Design review of a minibinder against a Clostridium DUF3139 domain-containing protein

Target sequence: MKIFQKKYIFITIFILLAFNNIFLRYRIFSIGDQKEREQILSSTIWKLHKEGYDAKEIKNITVQYNALKGGLLPYEVLVVFSTNPSRAYLYSWVDVHKKGKEVERIGECASNF

Starting binder: SYIDAIVEELAEEILRKNIYDFREYKKIAKEIAKRRGVELSDKTYFEIAARANELREKIREAQ

All structures and binding changes described here were predicted by a computational model, and none was measured.

1. The first round made the swaps F22Y/D42E/A50M. In binder helix 2, F22 lay against target I58 and I61, while in helix 3, D42 met target K56 and A50 met I45 and W46. The prediction: a better binder, which became the running best. Y22 kept its backbone hydrogen bond to target I61 but lost I58, E42 only grazed the target, and binder Y20 gained a backbone bond to V63. Methionine may have covered I45 and W46 more fully than alanine, though no swap was isolated.

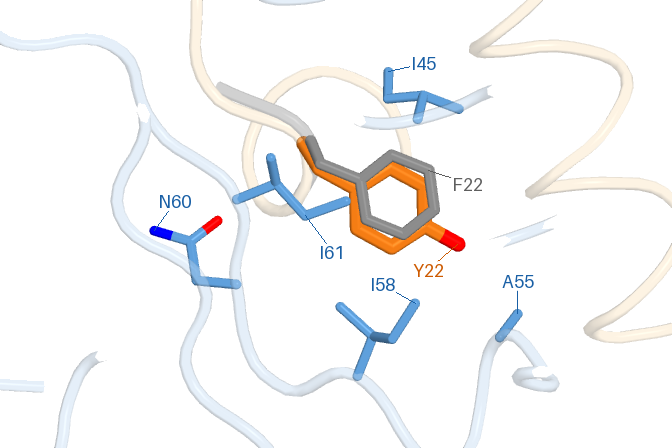
F22Y, with the old side chain gray, the new one orange, and target residues including I58, N60 and I61 blue. Throughout, dashed lines are the polar contacts of just the one model drawn; the text goes by what most predictions agree on, which may be fewer bonds.

2. L15K/R56H changed L15 in helix 1, which brushed target Q34 and E38, and R56 in helix 3, which formed a salt bridge with E38. With this pair included, the binder was predicted to fall far short of the running best. It could not be placed reliably. Histidine, shorter and mostly neutral, probably could not keep the bridge.

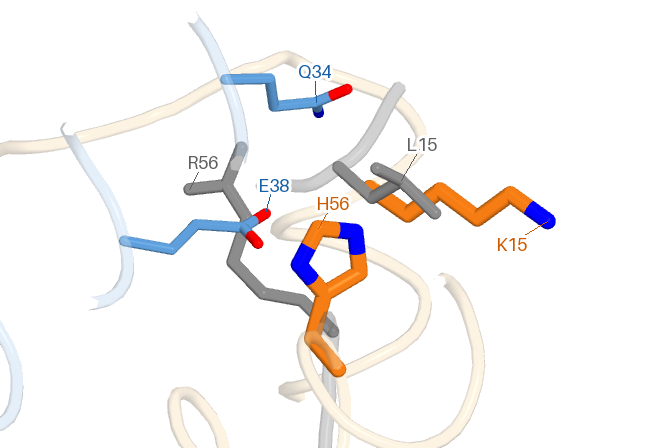
L15K/R56H beside target Q34 and E38.

3. N18D/D21E altered the loop before helix 2, where N18 grazed target Q34 and D21 hydrogen-bonded to target N60. Under these swaps, the modelled interface became much stronger, and both were carried forward. D18 made a hydrogen bond to Q34 and a salt bridge with target R37, while E21 kept the N60 bond and rested against N60 and T62. Either the new charge or the longer reach could have helped.

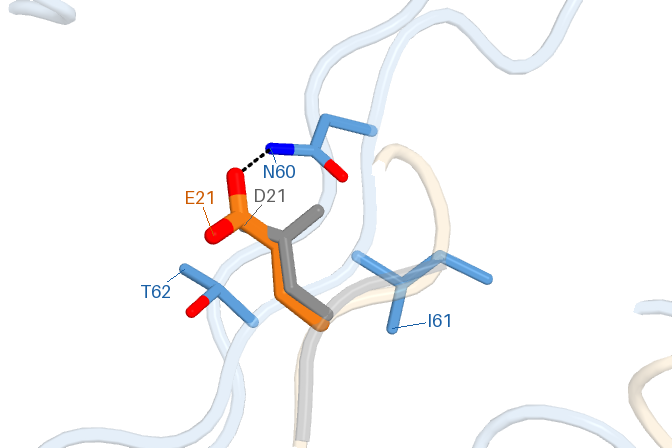
D21E beside target N60, I61 and T62.

4. E47K/M50S/R60Q fell in helix 3. E47 had no lasting contact, M50 covered target I45 and W46, and R60 lay along target Q34 and K35 while bridging to E38. The complex was predicted to be far looser than with the running best. No dependable arrangement emerged, but losing both nonpolar cover and a charge pair was a plausible cause.

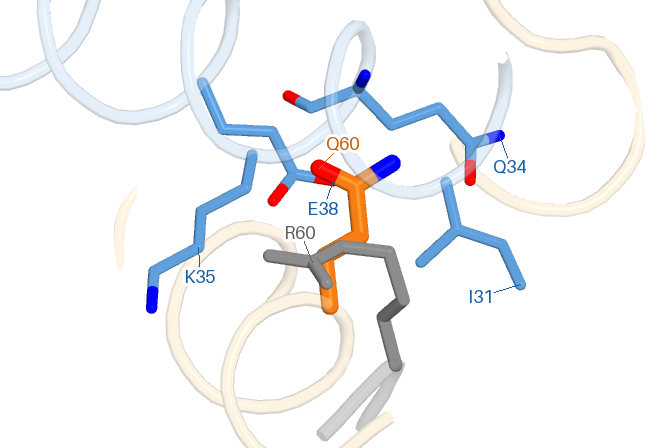
R60Q, overlaid on the earlier pose, near target Q34, K35 and E38.

5. Y20V/R23Q replaced the loop's Y20, which rested on target R37, E38 and V63, and R23 in helix 2, whose backbone bonded to target N60. The pair was worth a look because it sharply impaired predicted binding. Its contacts were unresolved. Glutamine could still offer a backbone bond, so the lost aromatic ring seemed the likelier cause.

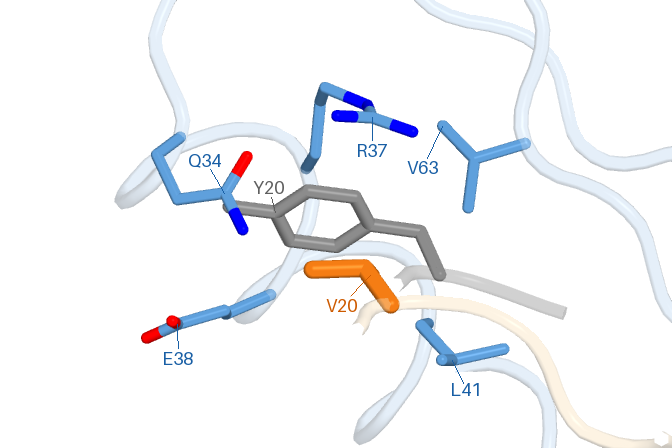
Y20V among target R37, E38, L41 and V63.

6. E21Q/N53Q/R60I changed E21, which touched target N60 and T62, N53 in helix 3, which bonded to the backbone of target E38, and R60, which paired with E38's charge. Per the model, binding moved steeply downward, with no trustworthy placement. Isoleucine cannot form a salt bridge, although the two glutamines may also have contributed.

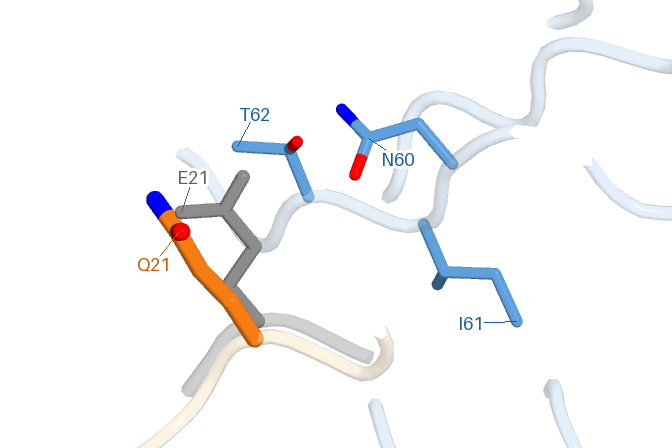
E21Q beside target N60, I61 and T62.

7. D18P/E21K removed two loop acids: D18, which engaged target Q34 and R37, and E21, which engaged target N60 and T62. The computed result: a far worse binder, with uncertain contacts. Proline may have distorted the loop, and lysine may have suited the target strand poorly.

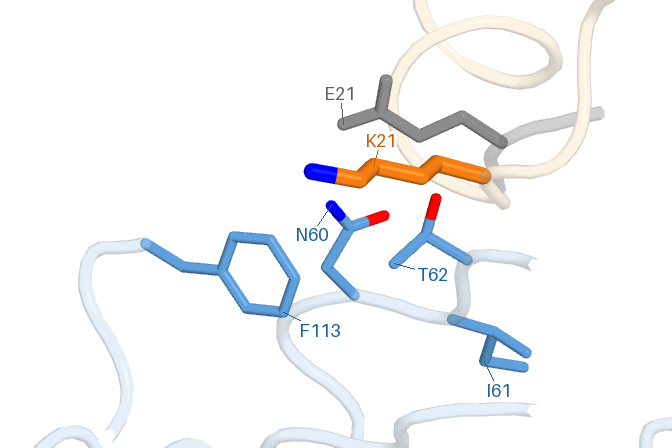
E21K, overlaid on the earlier pose, near target N60, I61 and T62.

8. E21N/Y25E replaced E21, still bonded to target N60, and Y25 in helix 2, which leaned on target L41. With both included, the binder was expected to outbind the running best, and it took over that role. N21 and E25 only skimmed the target. Binder Y20 gained contact with L41, while D18 lost its bridge to target R37 and sat near the like-charged E38. These contacts did not readily explain the gain.

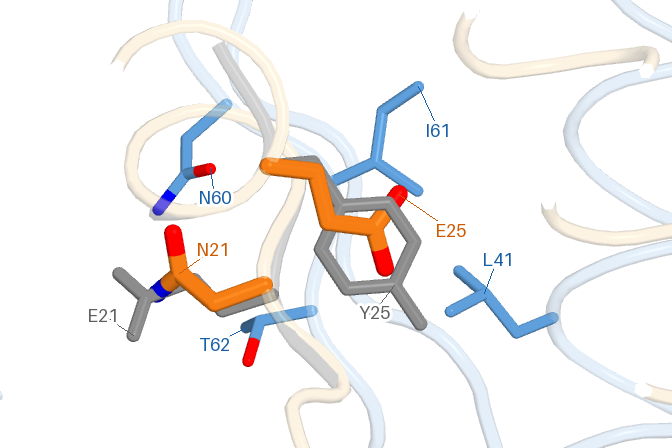
E21N/Y25E beside target L41, N60, I61 and T62.

9. L15A/E57A trimmed L15, now without steady target contact, and E57 in helix 3, which by then touched target Q39, hydrogen-bonded to S42 and bridged to K101. Under these swaps, the predicted interface became much weaker and its geometry unclear. Alanine could not supply E57's polar bonds, and losing leucine may have loosened the binder's own fold.

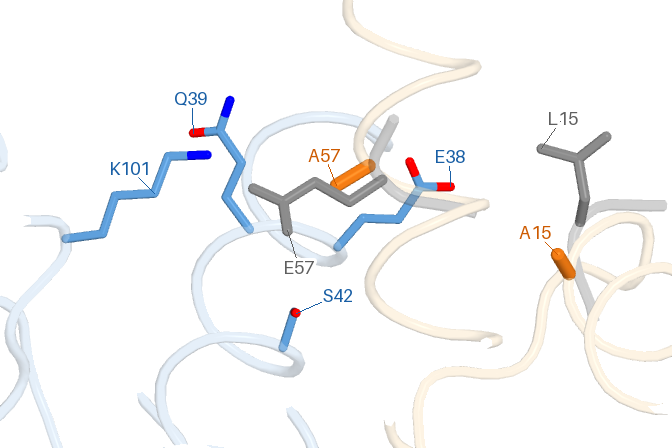
L15A/E57A, overlaid on the earlier pose, near target Q39, S42 and K101.

10. D18N/M50S/E57D changed D18, bonded to target Q34, M50, lying on target I45, W46 and H49, and E57, paired with target K101. The modelled complex was likely far looser than with the running best, and had no reliable geometry. Serine probably left the hydrophobic patch exposed, and aspartate may have fallen short of K101.

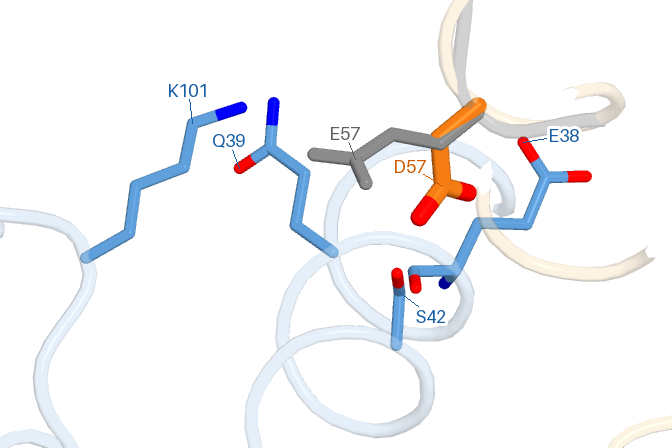
E57D, overlaid on the earlier pose, near target Q39, S42 and K101.

11. D18N/N53E altered D18, at target Q34, and N53, which by then nestled against target L41, S42 and I45. The pair was notable for greatly impairing predicted binding. N18 kept the Q34 bond, whereas E53 retained L41 and S42 but lost I45. A charge on this partly nonpolar surface may have been costly, though D18N could not be excluded.

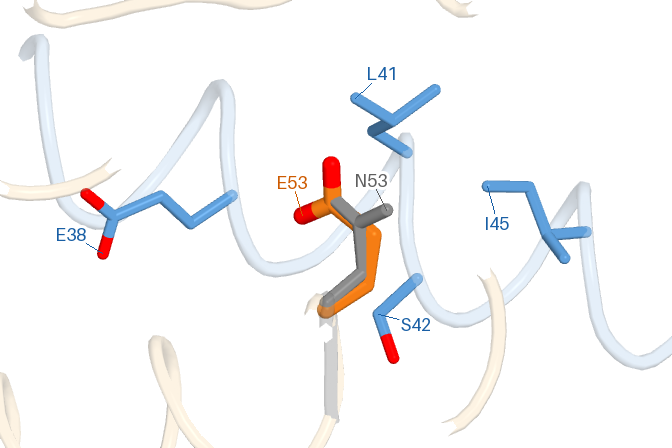
N53E among target E38, L41, S42 and I45.

12. N21K/E25Q/E39P involved little direct contact: N21 skimmed target N60 to T62, E25 grazed target L41, and E39, in the loop before helix 3, had no steady partner. Computed binding dropped far below the running best. With no credible placement, the cause stayed open. Proline may have disturbed the loop, and lysine at 21 had also featured in round 7.

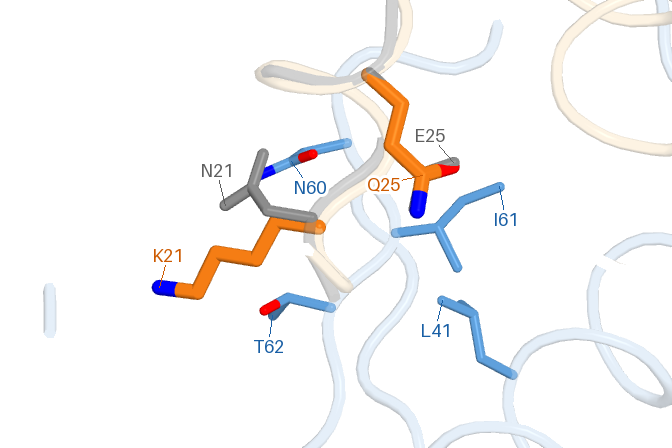
N21K/E25Q, overlaid on the earlier pose, near target L41, N60 and T62.

13. E25R/K43N/E54K changed E25, lightly touching target L41, and two helix 3 residues, K43 brushing target A55 and E54 brushing target S42 and W46. The prediction: a much worse binder, with no settled position. Those faint contacts explained little, but two charge reversals may have been unwelcome near the target's basic residues.

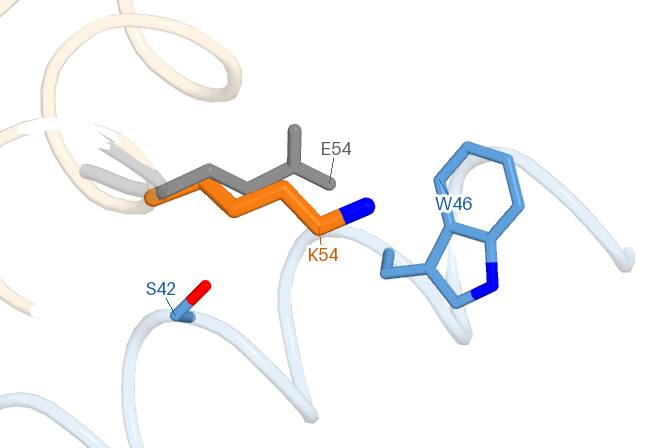
E54K, overlaid on the earlier pose, near target S42 and W46.

14. R56K/E57I replaced binder residues that formed salt bridges with target E38 and K101, respectively. Carrying both swaps, the binder was expected to trail the running best by a wide margin. Its contacts could not be established. Isoleucine removed the charge that K101 had paired with, and lysine may not have matched arginine's geometry.

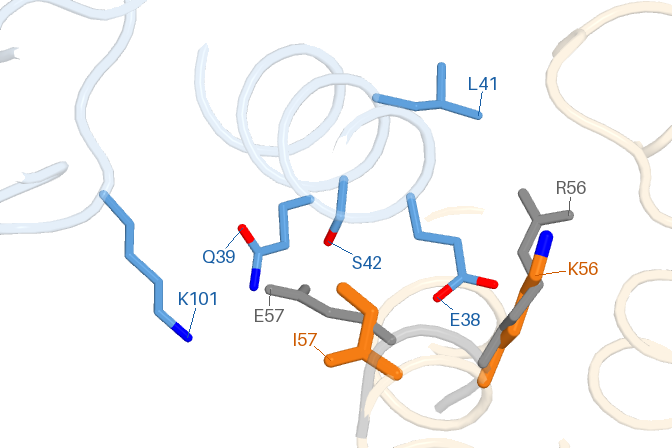
R56K/E57I beside target E38, Q39, S42 and K101.

15. Y22R/M50I exchanged Y22, against target I58 and I61, and M50, over target I45, W46 and H49. Under this pair, the modelled interface weakened greatly, leaving no convincing arrangement. Arginine probably suited the two target isoleucines poorly, and a branched side chain at 50 may have lacked methionine's reach.

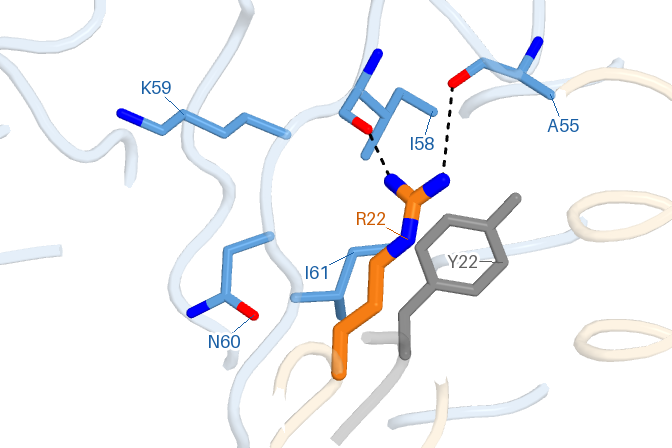
Y22R beside target I58, N60 and I61.

16. E42D/R56E shortened E42, which rested on target K56, and reversed the charge of R56, a partner of target E38. The complex was predicted to be much looser than with the running best. Although its structure was uncertain, repulsion from E38 was the natural suspect.

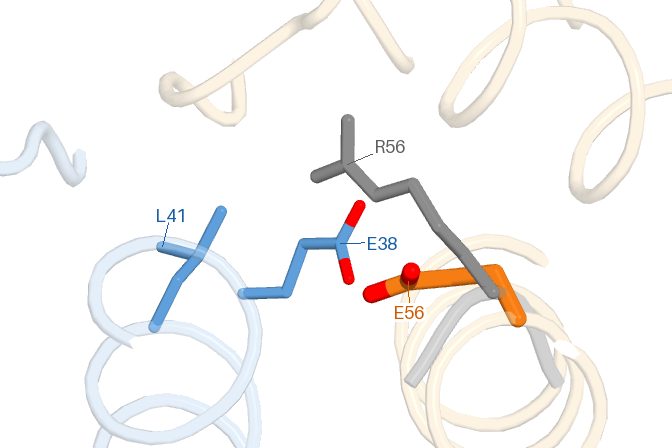
R56E beside target E38 and L41.

17. K43A/F46L/E54K changed the lightly engaged K43 and E54 along with F46, which sat in helix 3 against target I45, H49, A55 and I58. The set deserved attention for severely impairing computed binding. No firm placement resulted. Leucine may have underfilled the ring's site, but E54K had also appeared in round 13 and could have contributed.

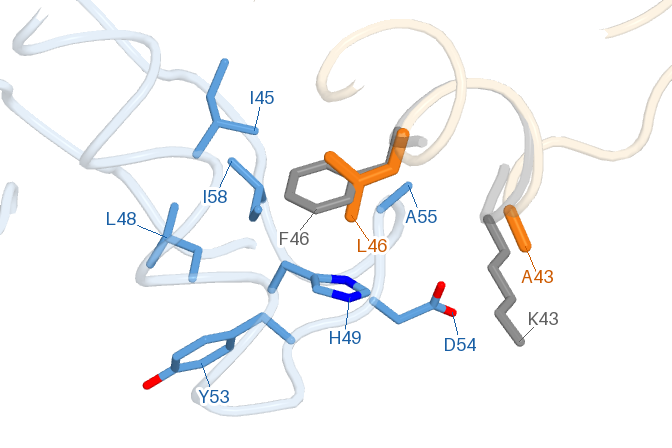
K43A/F46L among target I45, H49, A55 and I58.

18. D18K/E42L replaced D18, hydrogen-bonded to target Q34, and E42, lying against target K56. Per the model, binding moved far downward from the running best, and the contacts were undetermined. Lysine may have been repelled by target R37, while leucine gave up a negative charge near K56.

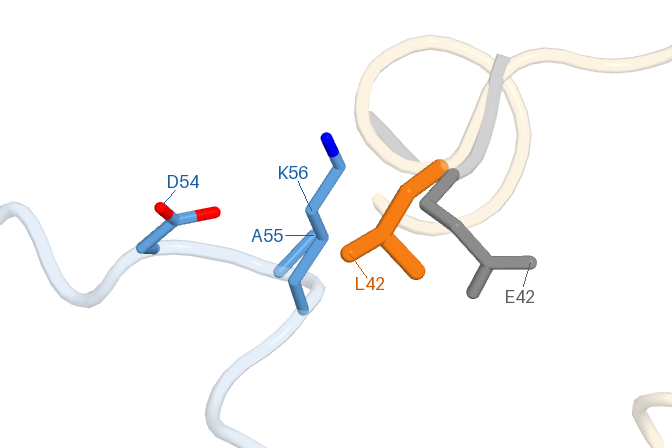
E42L, overlaid on the earlier pose, near target D54, A55 and K56.

The best design overall came from round 8 and carried N18D/D21N/F22Y/Y25E/D42E/A50M relative to the start. It was predicted to bind far better than the starting binder, with a confidently modelled interface.

Final binder: SYIDAIVEELAEEILRKDIYNYREEKKIAKEIAKRRGVELSEKTYFEIAMRANELREKIREAQ

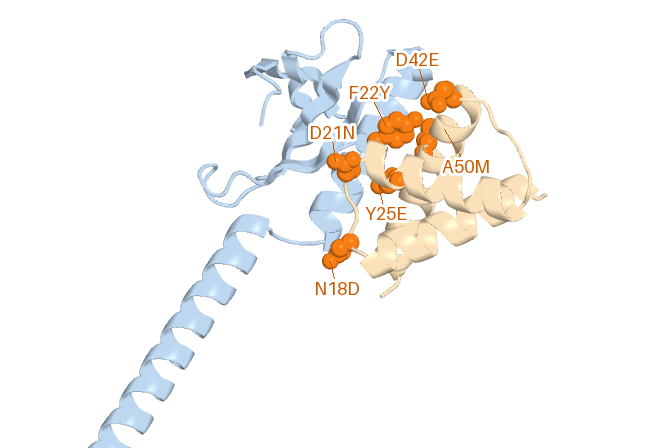
The final complex, with the target pale blue, the binder pale orange, and side chains that differ from the start as orange spheres.

The predictions favored a binder that engaged both the target's strand and its helical surface. Binder Y20, Y22 and R23 made backbone hydrogen bonds along target N60 to V63, with the two rings covering nearby nonpolar residues. On helix 3, the favored set was an aromatic F46, a long nonpolar M50 and a neutral N53, spread over target L41, I45, W46 and H49.

Around that core, the predictions favored matched charges: binder R56 and R60 toward target E38, and E57 and E61 toward target K101. The best design also held acids at 18 and 42, beside target Q34 and K56, while positions 21 and 25 needed little direct contact. Changes to avoid included shrinking the nonpolar contacts, adding charge at 22 or 53, disturbing the helix 3 salt bridges, placing lysine at 18, 21 or 54, and putting proline in the loops. Every round combined swaps, so each single-position preference remained an inference.